Side-chain recognition between a minibinder and an expansin-like protein

The target was an expansin-like EG45 domain-containing protein from leotiomyceta.

Target sequence: MRYLLTTLVVAALGTIATAASGKATFYGGNLSGGTCSFTGYSLPSGIYGTAFSGAQWNNAAQCGACVSVTGPNGRTIKAMVVDQCPECEAGHFDLFQDAFTQLADISMGIIDITWDWTPCGITSPLVLKNKEGTSRWWFSMQVMNANEPVSKLEVSTDGGGTWQGTTRQPYNFFEKSSGFGQDVVDVRVTGQSGRTLIVRNVGTSSGSRITASSNL

Starting minibinder sequence: MSELEKLEEFIKEKVRQINIIAQLYENSGTEELKKRKDEREKQLLFLVKRYKEIDPDVKIKIKDGILSVKAKGLKVKVELDEENLESFEIEVF

Predicted structure:
């Protein structure tokens, strides 16, 4: 049973090559108001924005993931998942308009693509964002600017001696409804590859942000 | 796949998307869903215009907010916003 779960994770990572087929459409884009809730985030240079298939949304699991997309003109772009396309089938990306125009004339409205997940190539630190309302009595935190999609977020109140889990929400925050009883905690971020980053002395105050010292 | 068959595939996909967004909008109507639906409708209508350029015998009918498109390999009906339908009628007819 555990081996089958490990195999599923490896299979998802094993699709990094540019072999998958799908479709792309476009829309006006929605970074701050998108389903990943990346409010106030700016896309890194060289990375476009996209919404991702509602059929594959999986509780925001791919928020912040980067994808390599090749269009019918043979050009390839890199985009980050920042929003959901609830009407999109598996393998469908609803690209921001400026991304789509790299691959095809916008009058087409829909094209065939090939695509694969790819590292974002981000060299700047990731950012932890407390949701509005976060306190010692209710915890909700998001990871922005991560070099890969985040699989879990854990909190320590004892200097890293033990780590408590959180629950991922479909709007891309990791929550603990009881809070952790502390104004300052340590946070361990785990990416889908299994890489981890510990950020120490993280405040749990409403709307605040903490820039890490590195990335995944 | 021929150009006409590709357009048929894309038109059917756009109709499917519009119907899903319409249902989502009915349940939790947001400005974002309304904008997404409007974008999809305009994209659909452009594809239908291109289809007609390739197959002039296609039957296009608009009645009571419903677009019907019929050809040998294509048979779809979809409810669209009246303003988008009106703009399309002026362009095509």
């Amino acid at each position: 049973m555990r081996y089958l779960l490990t195999t599923l994770v490896v299979a998802a990572l094993g699709t990094i090559a540019t072999a998958a087929s799908g479709k792309a459409t476009f829309y006006g884009g929605n970074l701050s108001g998108g389903t990943c809730s990346f409010t106030g985030y700016s896309l890194p240079s060289g990375i476009y924005g996209t919404a991702f298939s509602g059929a594959q949304w999986n509780n925001a699991a791919q928020c912040g993931a980067c994808v390599s997309v090749t269009g019918p003109n043979g050009r390839t772009i890199k985009a980050m998942v920042v929003d959901q396309c609830p009407e999109c089938e598996a393998g469908h990306f609803d690209l921001f308009q400026d991304a789509f125009t790299q691959l095809a004339d916008i009058s087409m409205g829909i094209i065939d693509i090939t695509w694969d997940w790819t590292p974002c190539g981000i060299t700047s630190p990731l950012v932890l964002k407390n949701k509005e309302g976060t306190s010692r009595w209710w915890f909700s935190m998001q990871v922005m600017n991560a070099n890969e999609p985040v699989s879990k977020l854990e909190v320590s109140t004892d200097g890293g001696g033990t780590w408590q889990g959180t629950t991922r929400q479909p709007y891309n925050f990791f929550e603990k409804s009881s809070g952790f009883g502390q104004d300052v905690v340590d946070v361990r971020v785990t990416g889908q590859s299994g890489r981890t980053l510990i950020v120490r002395n993280v405040g749990t105050s409403s709307g605040s942000r903490i820039t890490a010292s590195s990335n995944l | 796949m021929s150009e006409l068959e590709k357009l048929e595939e894309f038109i059917k996909e756009k109709v499917r998307q519009i119907n899903i967004i319409a249902q989502l909008y009915e349940n939790s109507g947001t400005e974002e869903l309304k904008k997404r639906k409007d974008e999809r409708e305009k994209q659909l209508l452009f594809l239908v215009k291109r289809y007609k350029e390739i197959d002039p015998d296609v039957k296009i009918k608009i009645k009571d907010g419903i677009l019907s498109v019929k050809a040998k390999g294509l048979k779809v009906k979809v409810e669209l916003d009246e303003e988008n339908l009106e703009s399309f009628e002026i362009e095509v007819f």

All structures and changes in binding were predicted computationally, and none was measured at the bench.

The first design carried Q17->M in the binder's first helix, where glutamine had rested against target E87. It was a far better predicted binder and became the parent sequence. Methionine kept that contact and also reached target T25 and H92, suggesting that a flexible, nonpolar chain filled this spot better than an amide, which is costly to strip of water.

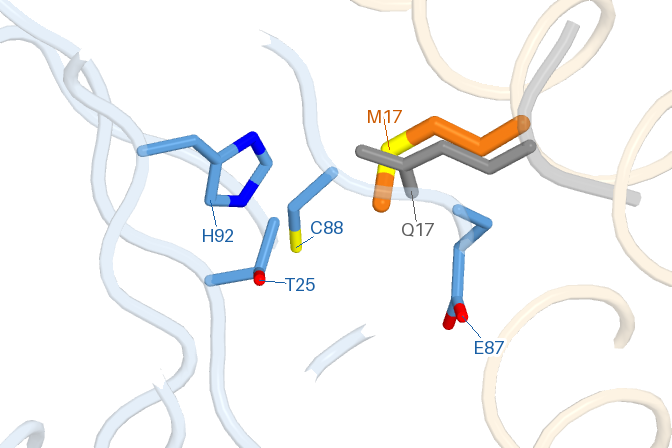
Q17->M, with the old side chain in gray, the new one in orange, and target T25, E87, C88 and H92 in blue. Only one of the repeated predictions is pictured each time, with dashes for its possible hydrogen bonds; the text goes by what most predictions agree on, which may be fewer bonds.

The next design combined R16->N, E32->Q, Q43->R and L47->R. In the parent, R16 formed a salt bridge with target E89, E32 and Q43 hydrogen-bonded to target N30 and the F26 backbone respectively, and L47 grazed target S107, M108 and I110. By the model, this design was far less likely to bind, and it was dropped. N16 offered E89 only a hydrogen bond, Q32 made glancing contacts, R43 behaved like glutamine, and R47 bonded to the target's S107 backbone. The lost salt bridge or the new charge near nonpolar residues may have been responsible.

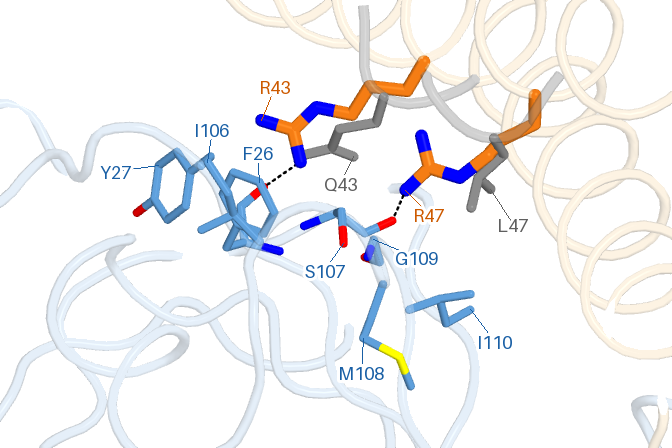
Q43->R and L47->R, with target F26, Y27 and I106 through I110.

F10->Y, E13->T, K14->I and F93->L were then made together. F10 had lain on target I110, I111 and D112. E13 and K14 both touched target I110, with E13 also near the like-charged E89 and K14 bonded to the G109 backbone. F93 had no steady contact. The result was a better predicted binder, which became the parent sequence. Y10 added packing on target K23 and hydrogen bonds to D112, T13 and I14 covered I110, and L93 stayed clear of the interface. Uncharged neighbors plausibly suited I110, and the repulsion from E89 was gone, but no single mutation could be credited.

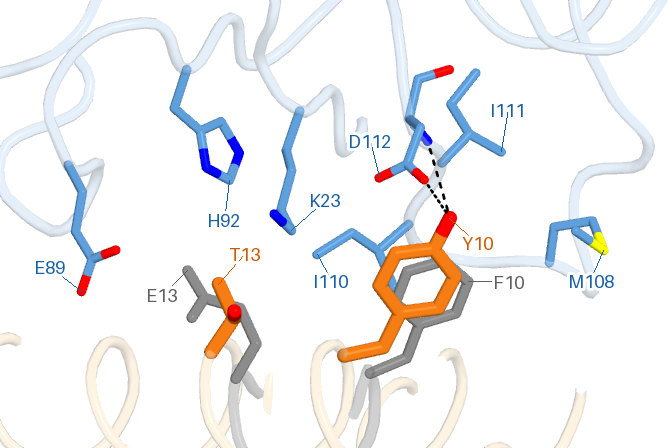
F10->Y and E13->T, with target K23, E89, I110, I111 and D112.

Another design introduced I20->E, R36->I, E39->H and F46->Y. I20 had touched target E87, while R36, in the second helix, lay along target C85 to E87 and paired with the carboxylates of E87 and D94. E39 skimmed target F26, and F46 met S107. A far poorer predicted binder resulted, and the parent was kept. H39 gained contacts with target F26 and Y27, and Y46 stayed on S107, but I36 touched only Y27 and E20 sat against E87. Removing a positive charge and adding a negative one probably both clashed with the needs of this acidic patch.

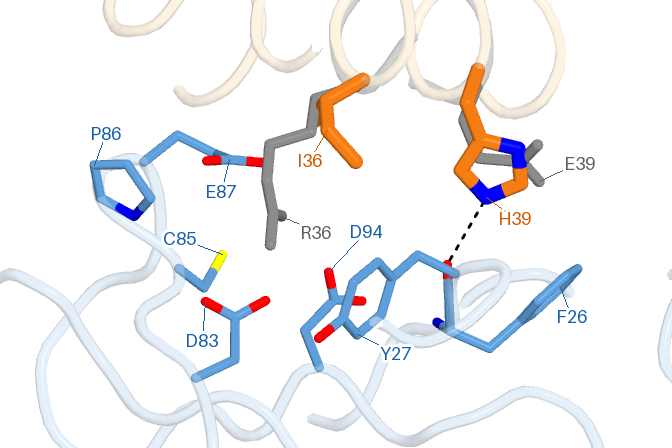
R36->I and E39->H, with target F26, Y27, E87 and D94.

The mutations E9->D, R36->K, Q43->E and F46->Y came next. E9 had packed and paired with target K23, R36 bridged E87 and D94, Q43 brushed T25, F26 and G109, and F46 touched S107. This design was less likely to bind, by the model, and was set aside. The salt bridges survived, but D9 no longer packed on target K23, and K36 traded C85 and P86 for Y27. E43 met target G109, and Y46 remained on S107. Charge pairing alone was apparently insufficient, though the cause was not isolated.

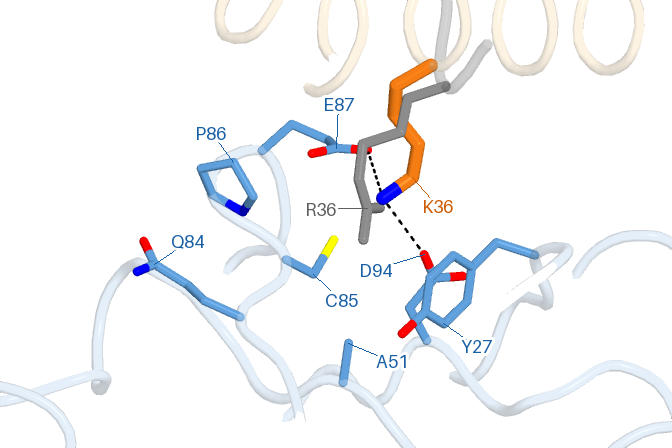
R36->K, with target Y27, C85, P86, E87 and D94.

L47->M altered a leucine that leaned on target I110. The design was a poorer predicted binder and was not retained. Methionine turned to target M108 instead, and binder E9 and Y10 lost their packing on K23. Branched leucine may have seated the helices better over I110.

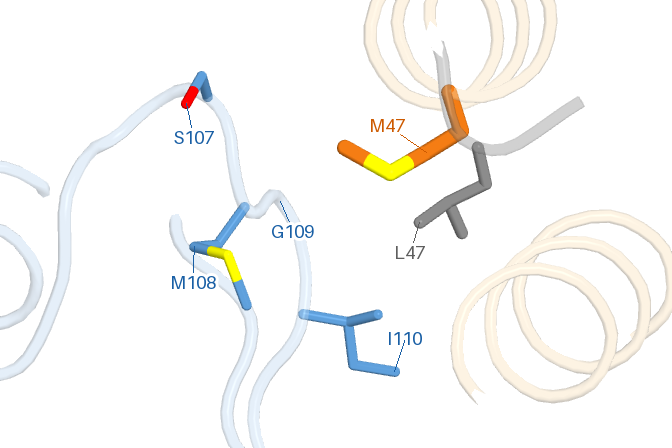
L47->M, with target S107 through I110.

L24->K replaced a leucine touching target P86. Predicted binding was essentially unchanged, so the parent stood. Lysine touched the same proline, presumably through the hydrocarbon part of its chain.

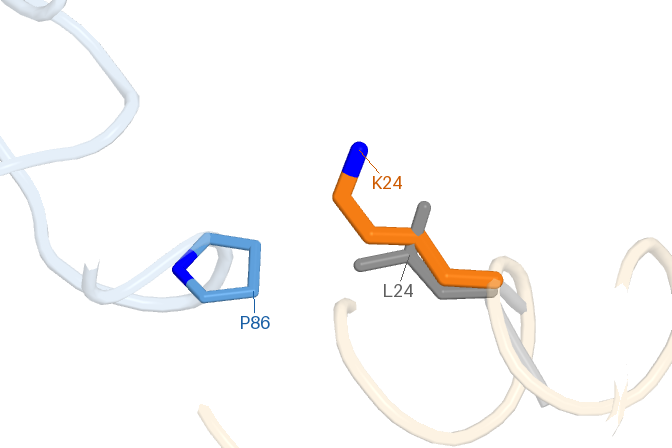
L24->K, with target P86.

The following design held Y10->V, T13->V, Q43->W and F46->H. Y10 had spanned target K23 and I110 to D112, T13 touched I110, Q43 lay lightly near F26, and F46 met S107. The model rated it less likely to bind, and it was discarded. W43 spread over target F26, I106, S107 and G109, and V13 kept I110. However, V10 reached only I110, H46 had no steady partner, and binder E9 lost target K23. The gains at position 43 evidently failed to offset the contacts lost elsewhere.

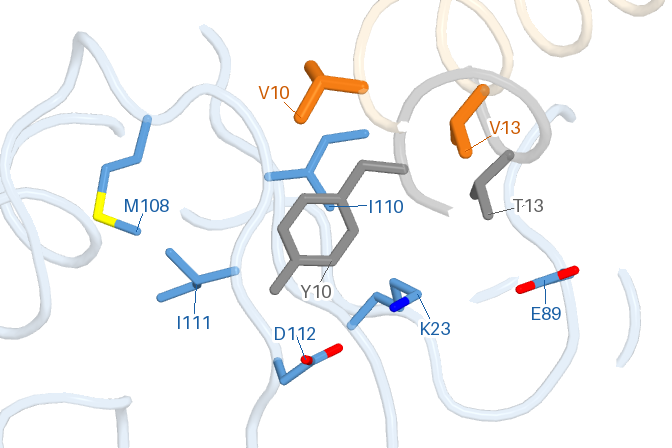
Y10->V and T13->V, with target K23, I110, I111 and D112.

I21->V removed one methyl group from a side chain packed against target E87. This gave a better predicted binder, adopted as the parent sequence. Valine still touched E87, while binder M17 gained target C88 and Q43 settled on F26. The smaller residue may have let the helices sit closer to the target.

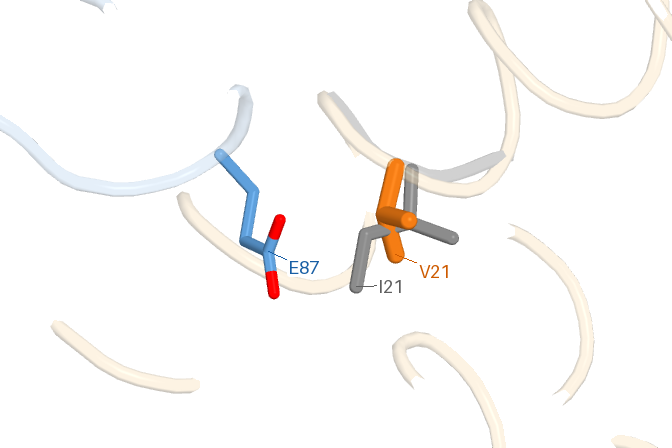
I21->V, with target E87.

L33->W, R36->K, E39->F and Q43->Y were tested as a group. L33 had grazed target P86, E39 touched Y27, and Q43 met F26 and G109. R36 now paired with target D83 as well as E87 and D94, and contacted Y27 and Q84 to P86. The design was about as likely to bind as the parent, by the model, and was not adopted. K36 kept only Y27, E87 and D94, whereas W33 packed on target P86, F39 on F26 to G28, and Y43 added T25. The aromatic contacts may have compensated for lysine's narrower reach.

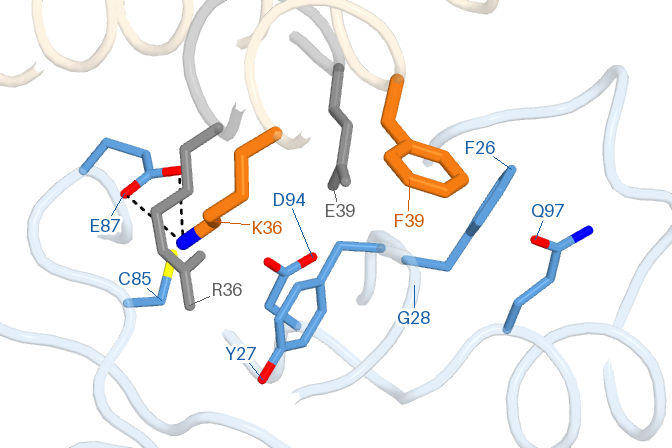
R36->K and E39->F, with target F26, Y27, G28, E87 and D94.

Y10->F removed the hydroxyl from a residue that packed on target K23 and I110 to D112 and hydrogen-bonded to D112. The prediction hardly moved, and tyrosine stayed. Phenylalanine preserved the packing without the hydrogen bonds, implying that the ring mattered more than the hydroxyl and that the earlier four-mutation gain probably arose elsewhere.

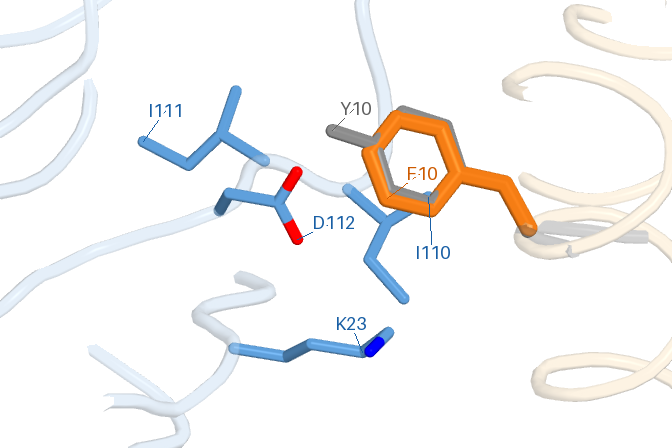
Y10->F, with target K23, I110, I111 and D112.

R36->Y changed only the arginine that engaged target D83, E87, D94 and their neighbors. The product, a far poorer predicted binder, was abandoned. Tyrosine touched just target Y27. As with isoleucine earlier, a neutral side chain could form no salt bridges, which pointed to a need for positive charge here.

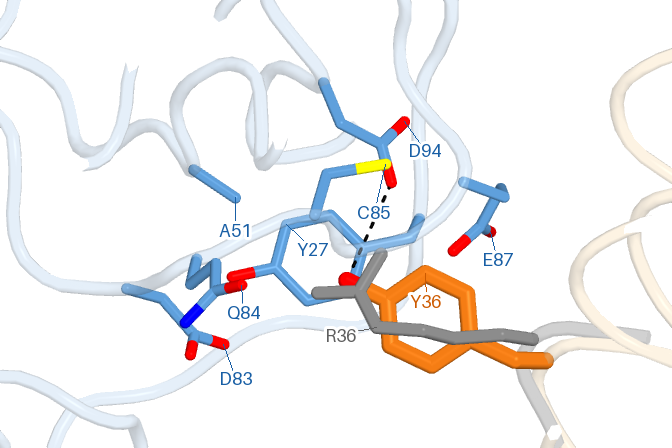
R36->Y, with target Y27, D83, E87 and D94.

R40->Y replaced the neighboring arginine, which paired with target E87 and D94 and bonded to the F26 backbone. Binding became less likely, by the model, and R40 was retained. Tyrosine packed against and hydrogen-bonded to both acids but lost the backbone bond, and binder R36 slipped off target C85 and P86. Neutral hydrogen bonds seemed an incomplete substitute for ion pairs.

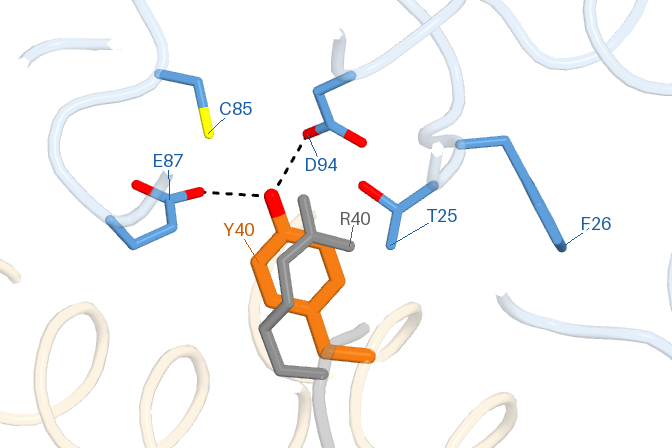
R40->Y, with target F26, E87 and D94.

Y10->E, V15->E, M17->K and F46->K formed another design. Y10 had covered target K23 and I110 to D112, M17 lay on E87, C88 and H92, F46 met I106 and S107, and V15 had no steady contact. It was a far poorer predicted binder and was rejected. The model could not place it reliably, so new contacts were unknown, but charging three packing residues was a plausible cause.

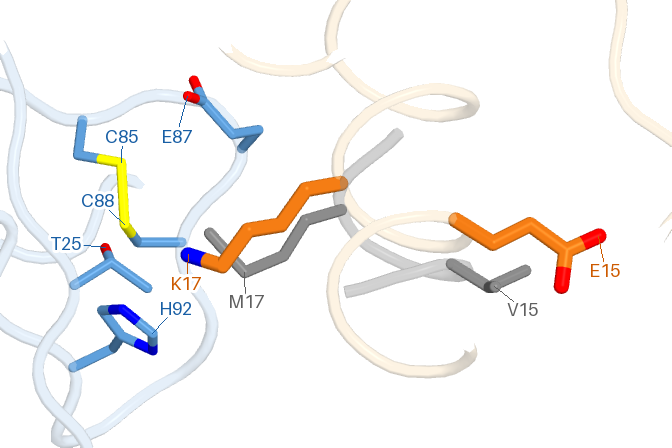
M17->K and V15->E, with target T25, E87, C88 and H92.

K6->N, E9->Q, V21->P and Q43->M were also combined. K6 and E9 had formed salt bridges with target D112 and K23 respectively, V21 touched E87, and Q43 bonded to the F26 backbone. By the model, this design was far less likely to bind, and the parent remained. Its position on the target was too uncertain to assign contacts. Two ion pairs had been removed, and proline may have distorted the first helix.

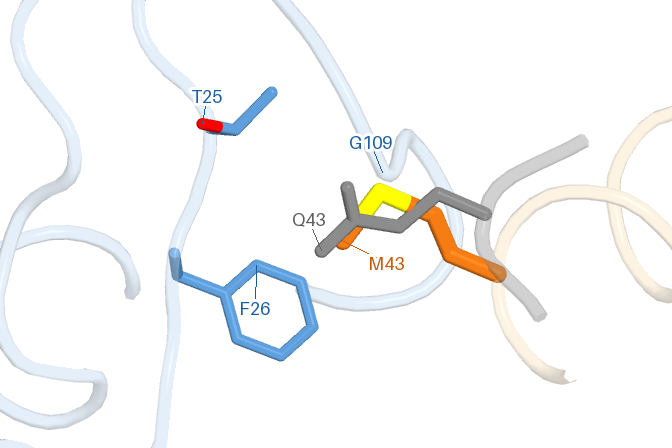
Q43->M, with target T25, F26 and G109.

The best design carried F10->Y, E13->T, K14->I, Q17->M, I21->V and F93->L. It was a far better predicted binder than the starting sequence, with a confidently modelled interface.

Final minibinder sequence: MSELEKLEEYIKTIVRMINIVAQLYENSGTEELKKRKDEREKQLLFLVKRYKEIDPDVKIKIKDGILSVKAKGLKVKVELDEENLESFEIEVL

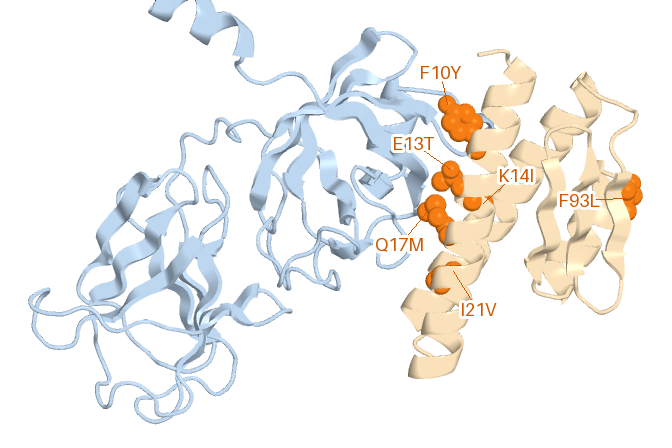
The final complex, with the target in pale blue, the binder in pale orange, and side chains that differ from the start as orange spheres.

Overall, the predictions favored positive charge at binder positions 36 and 40, facing target E87 and D94, with arginine at 36 reaching more widely than lysine. They favored methionine over glutamine at 17 and valine over isoleucine at 21, both beside target E87. Around target I110, they favored an aromatic ring at 10, leucine at 47 and, less certainly, uncharged residues at 13 and 14. Position 24 tolerated lysine. The clearest changes to avoid were neutral replacements for the two arginines. Combined mutations also argued, more tentatively, against charges at packing positions 10, 17, 20, 46 and 47, proline at 21, and loss of the salt bridges made by binder K6, E9 and R16.